# Substitutions in a minibinder against L-rhamnose mutarotase

The site on bacterial L-rhamnose mutarotase posed a problem of mixed chemistry. Acidic and basic side chains shared a surface with leucines, prolines and a loop tryptophan, so a binder had to cover nonpolar groups without leaving nearby charges stripped of water and unpaired.

Target sequence: MQRIGMVIRVKPEKLEEYKRLHADPWPGVLETLRRVGVRNYSIFHHAGLLFGYLEFHGESWEEAQKQIAADPLTQEWWKLTDPCQEPLPTRQEEEWWARMEQVFLME

Starting minibinder, 76 residues: QNFFELAEELAKGLSPEEREKFDHKMINGKENLERMVKLYKEGELTDPKLAVGMYRNVVSSFEKAAAILLEAALNQ

Predicted starting complex, target first:
Amino acid sequence: MQRIGMVIRVKPEKLEEYKRLHADPWPGVLETLRRVGVRNYSIFHHAGLLFGYLEFHGESWEEAQKQIAADPLTQEWWKLTDPCQEPLPTRQEEEWWARMEQVFLME
Amino acid sequence: QNFFELAEELAKGLSPEEREKFDHKMINGKENLERMVKLYKEGELTDPKLAVGMYRNVVSSFEKAAAILLEAALNQ
């Protein structure tokens, strides 16, 4: 199991829309995430930043991300959520959300 | 009287917090319906899995809105 933290900026004028969308996420998007091994996925907001945390139970996170991105329903969902977000300048070249380094773990 | 007119009438009895949640579900449902219709008219709703998924999104949003109304009524 792998713990994954990520961060992105939310546009201030889109924050309420972002919250509204995530209060009623599409069932098929959640099913795709669960199928590839995503568990305990939370998104927190503070001061214009969205902090995502998830636990990945699959064999390859890279392959899981490819499977998620290949889902047509997820692609339609991202057309609603991506415009609410602004990528950070500190992200890696191919990232939308910036991957965070884990600096502490207590089990 | 259609579903939306009845739902709005019943929503008048919701608390402010319940009303906000109800409004969000109704907005999401209506937007999902409009998006599904747009995809259909543009010839982009040909994948059966995408079509079923979009239909489920619409139904799910409106079912959740109706559940808010029912829960409020049962707690009176």

All structures and outcomes here were predicted computationally, and none was tested by experiment.

At the start, binder helix 2 ran past target R20, D24, W26 and E76, while helix 3 reached target D24, W26, P27, E31 and L73. Each variant was compared with its parent, the best design at that point. Target residues are always labelled as such, and all others belong to the binder.

## Variant 1: K64W

K64W, in helix 3, was predicted to destabilize the complex. The lysine had formed a salt bridge with target D24, whereas the neutral, bulky tryptophan found no lasting partner. K25 picked up a salt bridge to the same aspartate, apparently without making up the loss. The parent was kept.

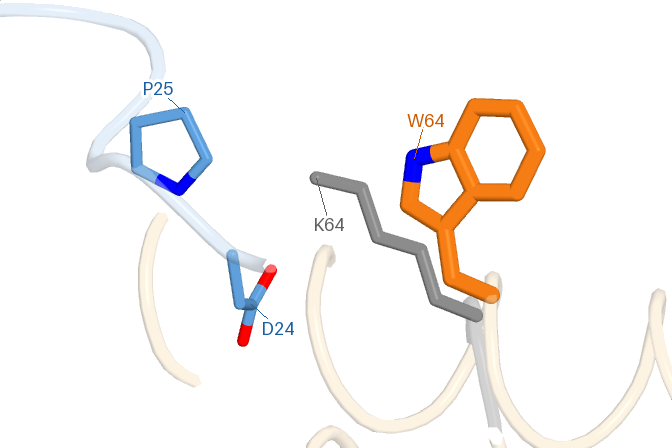
K64W near target D24 and P25, with the old side chain in gray, the new one in orange and target residues in blue. The close-ups each come from a single predicted structure, whose polar contacts are dashed; only those that persist from model to model count as bonds in the text.

## Variant 2: I27D, N28Y, R35W

Together, I27D, N28Y and R35W in helix 2 were predicted to destabilize the complex. D27 lost the isoleucine's packing against target R20. Y28 gave up hydrogen bonding to that arginine, instead lying against target L21 and D24 and bonding to the latter's backbone. W35 still covered target W26 and L80, but a hydrogen bond replaced the salt bridge to target E76. A looser hold on target R20 may have contributed, though no substitution was isolated.

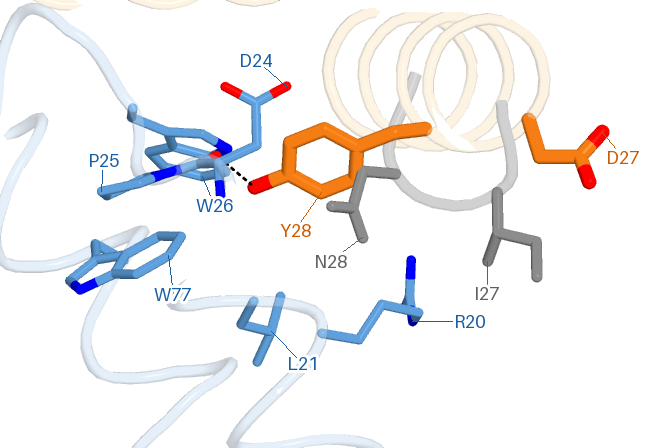
N28Y and I27D, with target R20, L21, D24 and W26.

## Variant 3: N32W

The single substitution N32W was predicted to destabilize the complex. From helix 2, the asparagine had both touched target W26 and hydrogen-bonded to it. Tryptophan spread across target L21, W26 and L80 but lacked the bond, suggesting that broader nonpolar contact could not replace a small, well-placed polar group.

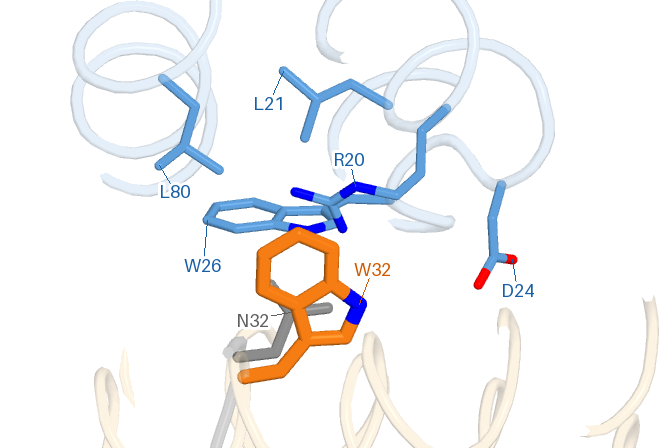
N32W beside target L21, W26 and L80.

## Variant 4: N28H

Destabilization was also predicted for N28H. The asparagine had hydrogen-bonded to the side chain and backbone of target R20. Histidine kept only the packing against target D24, and neighbouring I27 lost its contact with the arginine. The ring probably could not reproduce the compact amide's geometry in this setting.

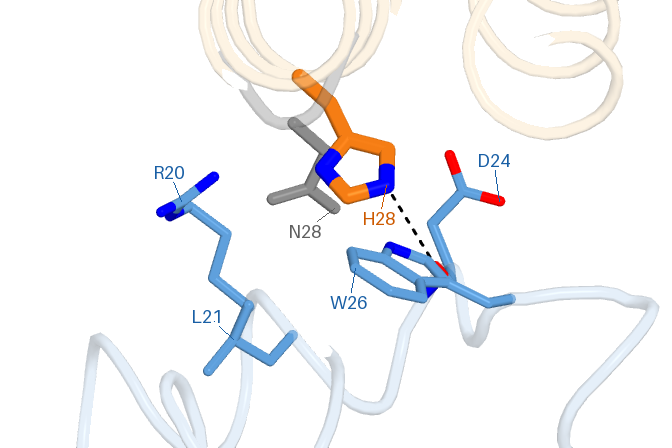
N28H with target R20, L21, D24 and W26.

## Variant 5: H24N, I27Y, N32E

Combining H24N, I27Y and N32E in helix 2 was predicted to destabilize the complex. Y27 still leaned on target R20, and E32 preserved the hydrogen bond and packing with target W26. However, the shorter N24 no longer reached target R20, which also lost its salbridge with binder E31 and its backbone hydrogen bond with N28. This erosion around the arginine was a plausible cause.

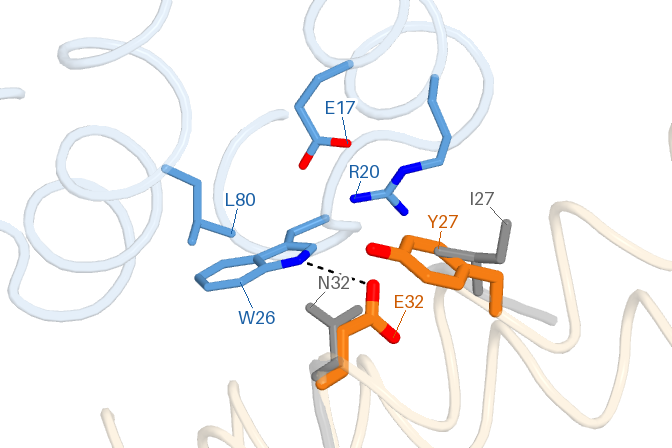
N32E and I27Y near target E17, R20, W26 and L80.

## Variant 6: N28Q, N32V, N57F

N28Q, N32V and N57F were predicted to destabilize the complex severely. The binder could not be placed reliably, so its new contacts were unknown. In the parent, N28 had bonded to target R20, while N32 and N57 had rested against target W26. Lengthening the first amide and making the others nonpolar may have disrupted both areas at once.

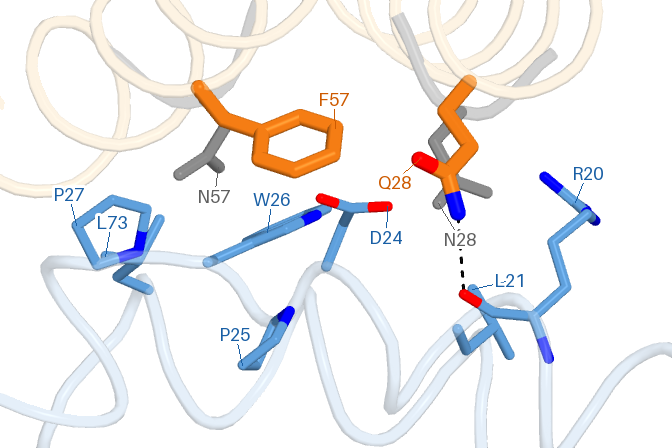
N57F and N28Q, with target R20, D24, W26 and P27.

## Variant 7: H24Y, L50S, R56E

The set H24Y, L50S and R56E was predicted to destabilize the complex, leaving the starting design as parent. Y24 stayed against target R20 and added a hydrogen bond to target E16. In helix 3, the small S50 only grazed target P72 and L73, which leucine had covered. E56 lost the salt bridge to target E31, as expected when a positive side chain turns negative.

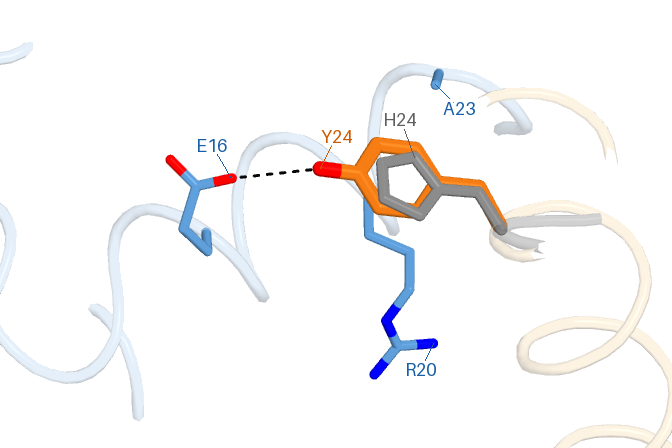
H24Y with target E16, R20 and A23.

## Variant 8: H24Y

On its own, H24Y was predicted to stabilize the complex, and this variant became the parent. Tyrosine retained the histidine's packing against target R20, while its hydroxyl offered the reach to hydrogen-bond with target E16, the likely source of the gain. By implication, the setback in variant 7 came from L50S, R56E or both.

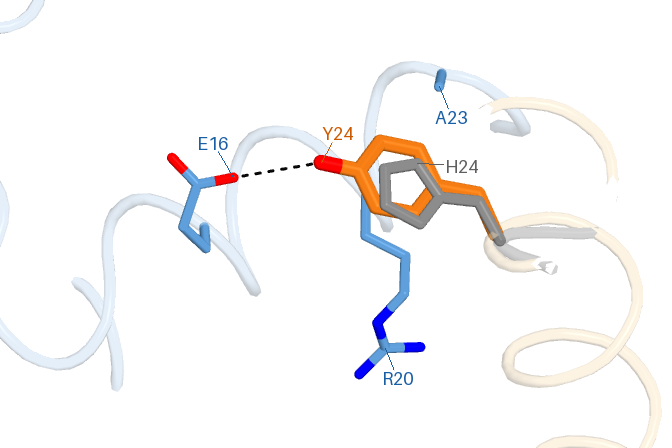
The lone substitution H24Y beside target E16, R20 and A23.

## Variant 9: E42A, G53Q, S60H

E42A, G53Q and S60H were jointly predicted to stabilize the complex, and all were carried forward. In helix 3, G53 and S60 had scarcely reached the target. Q53 now packed against target L73, while H60 lay against target P27 and hydrogen-bonded to target D24, which also gained a salt bridge from K25. Position 42 made no persistent contact before or after. Filling gaps along helix 3 seemed the likeliest benefit, although the contributions could not be separated.

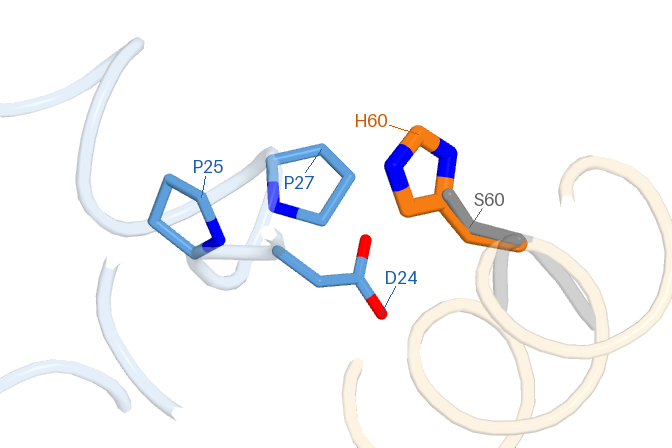
S60H next to target D24, P25 and P27.

## Variant 10: E31F, L50F, S61L

A large destabilization was predicted for E31F, L50F and S61L. Binder F31 traded the salt bridge with target R20 for contact with target L80. L61 touched target D24 but could not hydrogen-bond to it as serine had. F50 kept the contacts with target P72 and L73 and extended to target E76, while R35 came away from target W26. The added hydrophobic surface apparently did not repay the loss of polar partners for charged target groups.

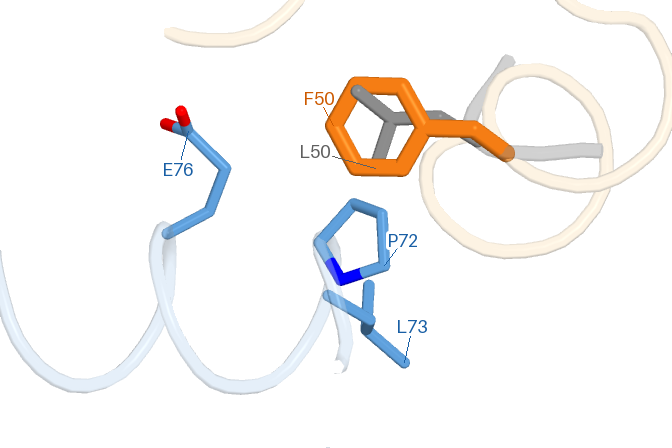
L50F with target P72, L73 and E76.

## Variant 11: Y24F, M54G, N57G

Y24F, M54G and N57G were predicted to destabilize the complex greatly, and no dependable bound arrangement emerged. Phenylalanine lacked the hydroxyl suited to bonding with target E16, and the glycines removed side chains that had flanked target W26. Because glycine also favors helices poorly, helix 3 itself may have suffered.

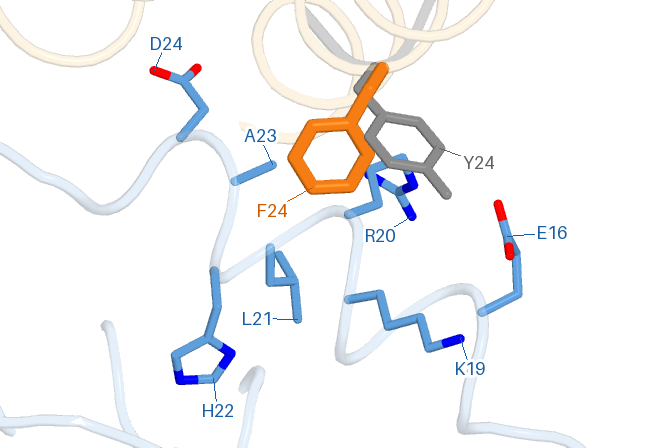
Y24F, with the variant laid onto the parent's pose, near target E16, R20 and A23.

## Variant 12: N28H, R35K, K64G

With N28H, R35K and K64G, the complex was predicted to be strongly destabilized. Unlike in variant 4, H28 kept the hydrogen bonding to target R20, and it also bonded to target D24. K35 formed a salt bridge with target E76 and stayed on target W26, but did not reach target L80. G64 removed only a marginal contact, and Y24 disengaged from target E16. These mixed changes did not readily explain so large a drop.

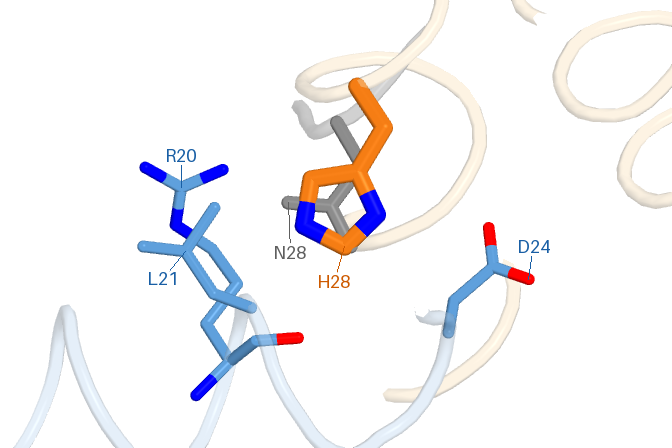
N28H among target R20, L21 and D24.

## Variant 13: I27Q, L50D, H60S

I27Q, L50D and H60S were predicted to destabilize the complex sharply, leaving the binder's position uncertain. In the parent, I27 had packed against target R20, L50 against target P72 and L73, and H60 against target P27 while bonding to target D24. An aspartate facing proline and leucine would be costly to bury, but the other substitutions could also have been responsible.

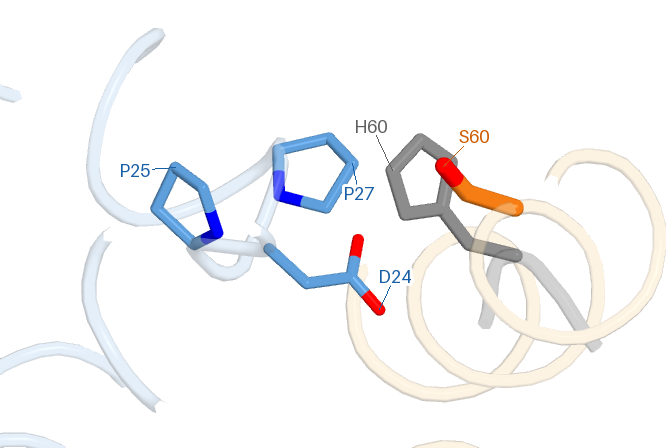
H60S with target D24, P25 and P27.

## Variant 14: M26Y, R56D, N57H

The prediction for M26Y, R56D and N57H was a major destabilization. Position 26 had no lasting target contact with either side chain. D56 forfeited the salt bridge to target E31, echoing the charge reversal in variant 7. H57 packed along target D24, W26 and P27 and hydrogen-bonded to the tryptophan, but N32 lost its own bond to that residue and M54 its packing there. H60 also stopped bonding to target D24. The new histidine may have gained contacts at the expense of established ones.

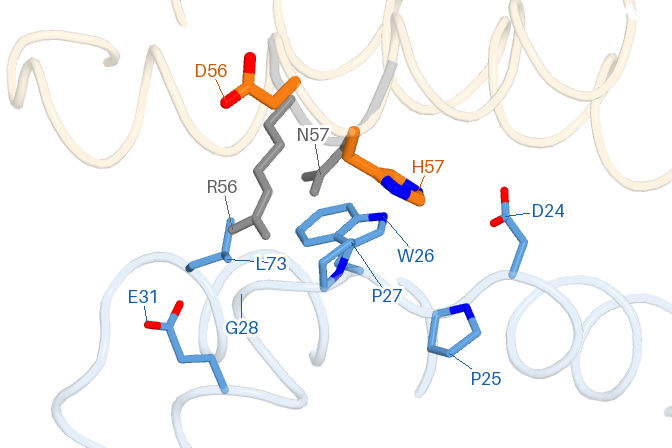
N57H and R56D near target D24, W26, P27 and E31.

## Variant 15: E20K, K25F, L39M

E20K, K25F and L39M, all in helix 2, were predicted to stabilize the complex and entered the parent. E20 had sat close to the similarly negative target E16, whereas K20 only brushed it. F25 kept the packing against target D24 but surrendered the lysine's salt bridge there and its hydrogen bond to the backbone of target A23. Meanwhile, N28 gained packing and a hydrogen bond with target D24, and M39 touched target E76 as leucine had. Relief of repulsion and a better-seated N28 were both plausible explanations, neither tested separately.

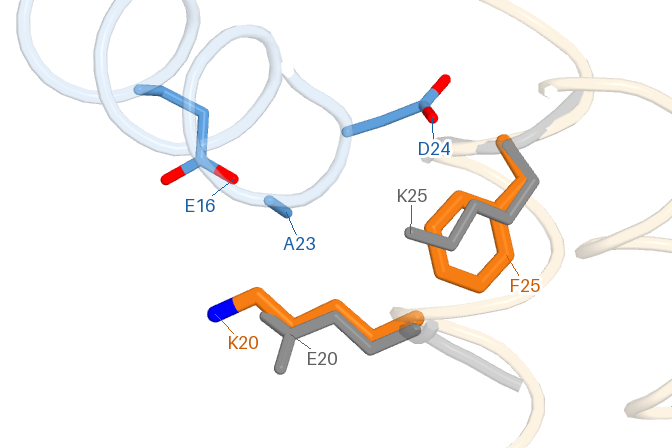
K25F and E20K with target E16, A23 and D24.

## Variant 16: N28H, N32L, Q53K

Introducing N28H, N32L and Q53K was predicted to destabilize the complex heavily, and the resulting model was too uncertain to show contacts. N28 had bonded to target R20 and D24, N32 had bonded to target W26, and Q53 had rested on target L73. Leucine's side chain cannot hydrogen-bond, and histidine at position 28 had already fared poorly alone, so replacing the asparagines probably contributed.

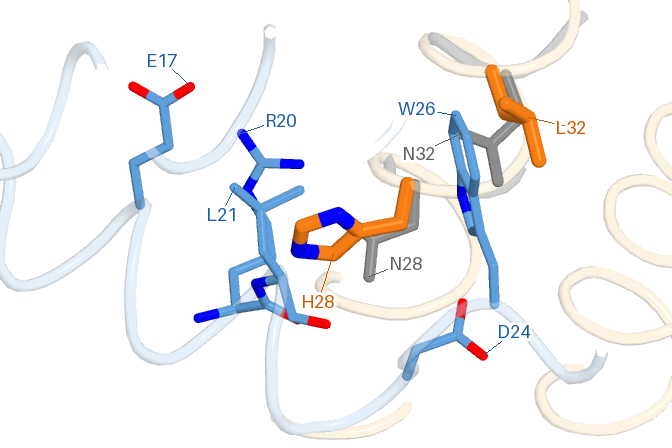
N28H and N32L, with the variant superimposed on the parent's pose, near target R20, D24 and W26.

## The resulting design

The best design was variant 15, carrying E20K, H24Y, K25F, L39M, E42A, G53Q and S60H. Its complex was predicted to be far more stable than the starting one, and its interface was modelled with confidence.

Final sequence: QNFFELAEELAKGLSPEERKKFDYFMINGKENLERMVKMYKAGELTDPKLAVQMYRNVVHSFEKAAAILLEAALNQ

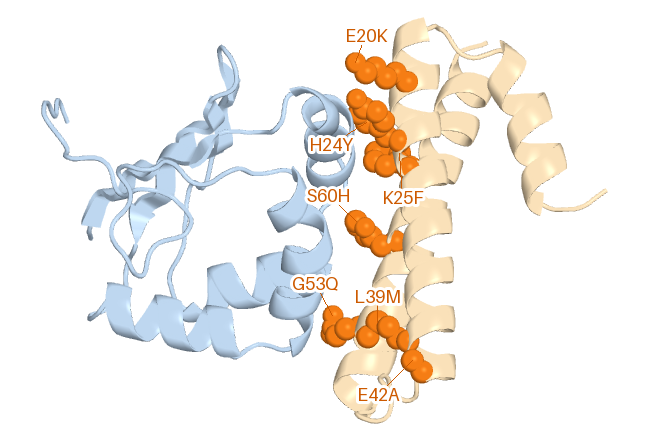
The whole final complex, with the target in pale blue, the binder in pale orange and side chains that differ from the start as orange spheres.

## What this target wants from a binder

The predictions favored a helix 2 that surrounded target R20 with an aromatic ring at position 24, isoleucine at 27, asparagine at 28 and glutamate at 31. Tyrosine at 24, which also bonded to target E16, was the only substitution shown to help by itself. Target W26 was best served by a small hydrogen-bonding N32, with packing from R35, M54 and N57. Single substitutions supported keeping the asparagines at 28 and 32, while most other preferences rested on combined changes.

Along helix 3, the favored pattern was leucine at 50 and glutamine at 53 against target L73, arginine at 56 opposite target E31, histidine at 60 against target P27, and serine at 61 bonding to target D24. The best design also avoided an acid at position 20, near target E16.

The predictions disfavored bulky rings at 28, 32 or 64, and combinations that put acids at 56, small polar residues at 50, glycines at 54 and 57, or hydrophobic residues at 31 and 61. Added size tended to help where it reached new target surface while preserving the polar contacts to target R20 and W26.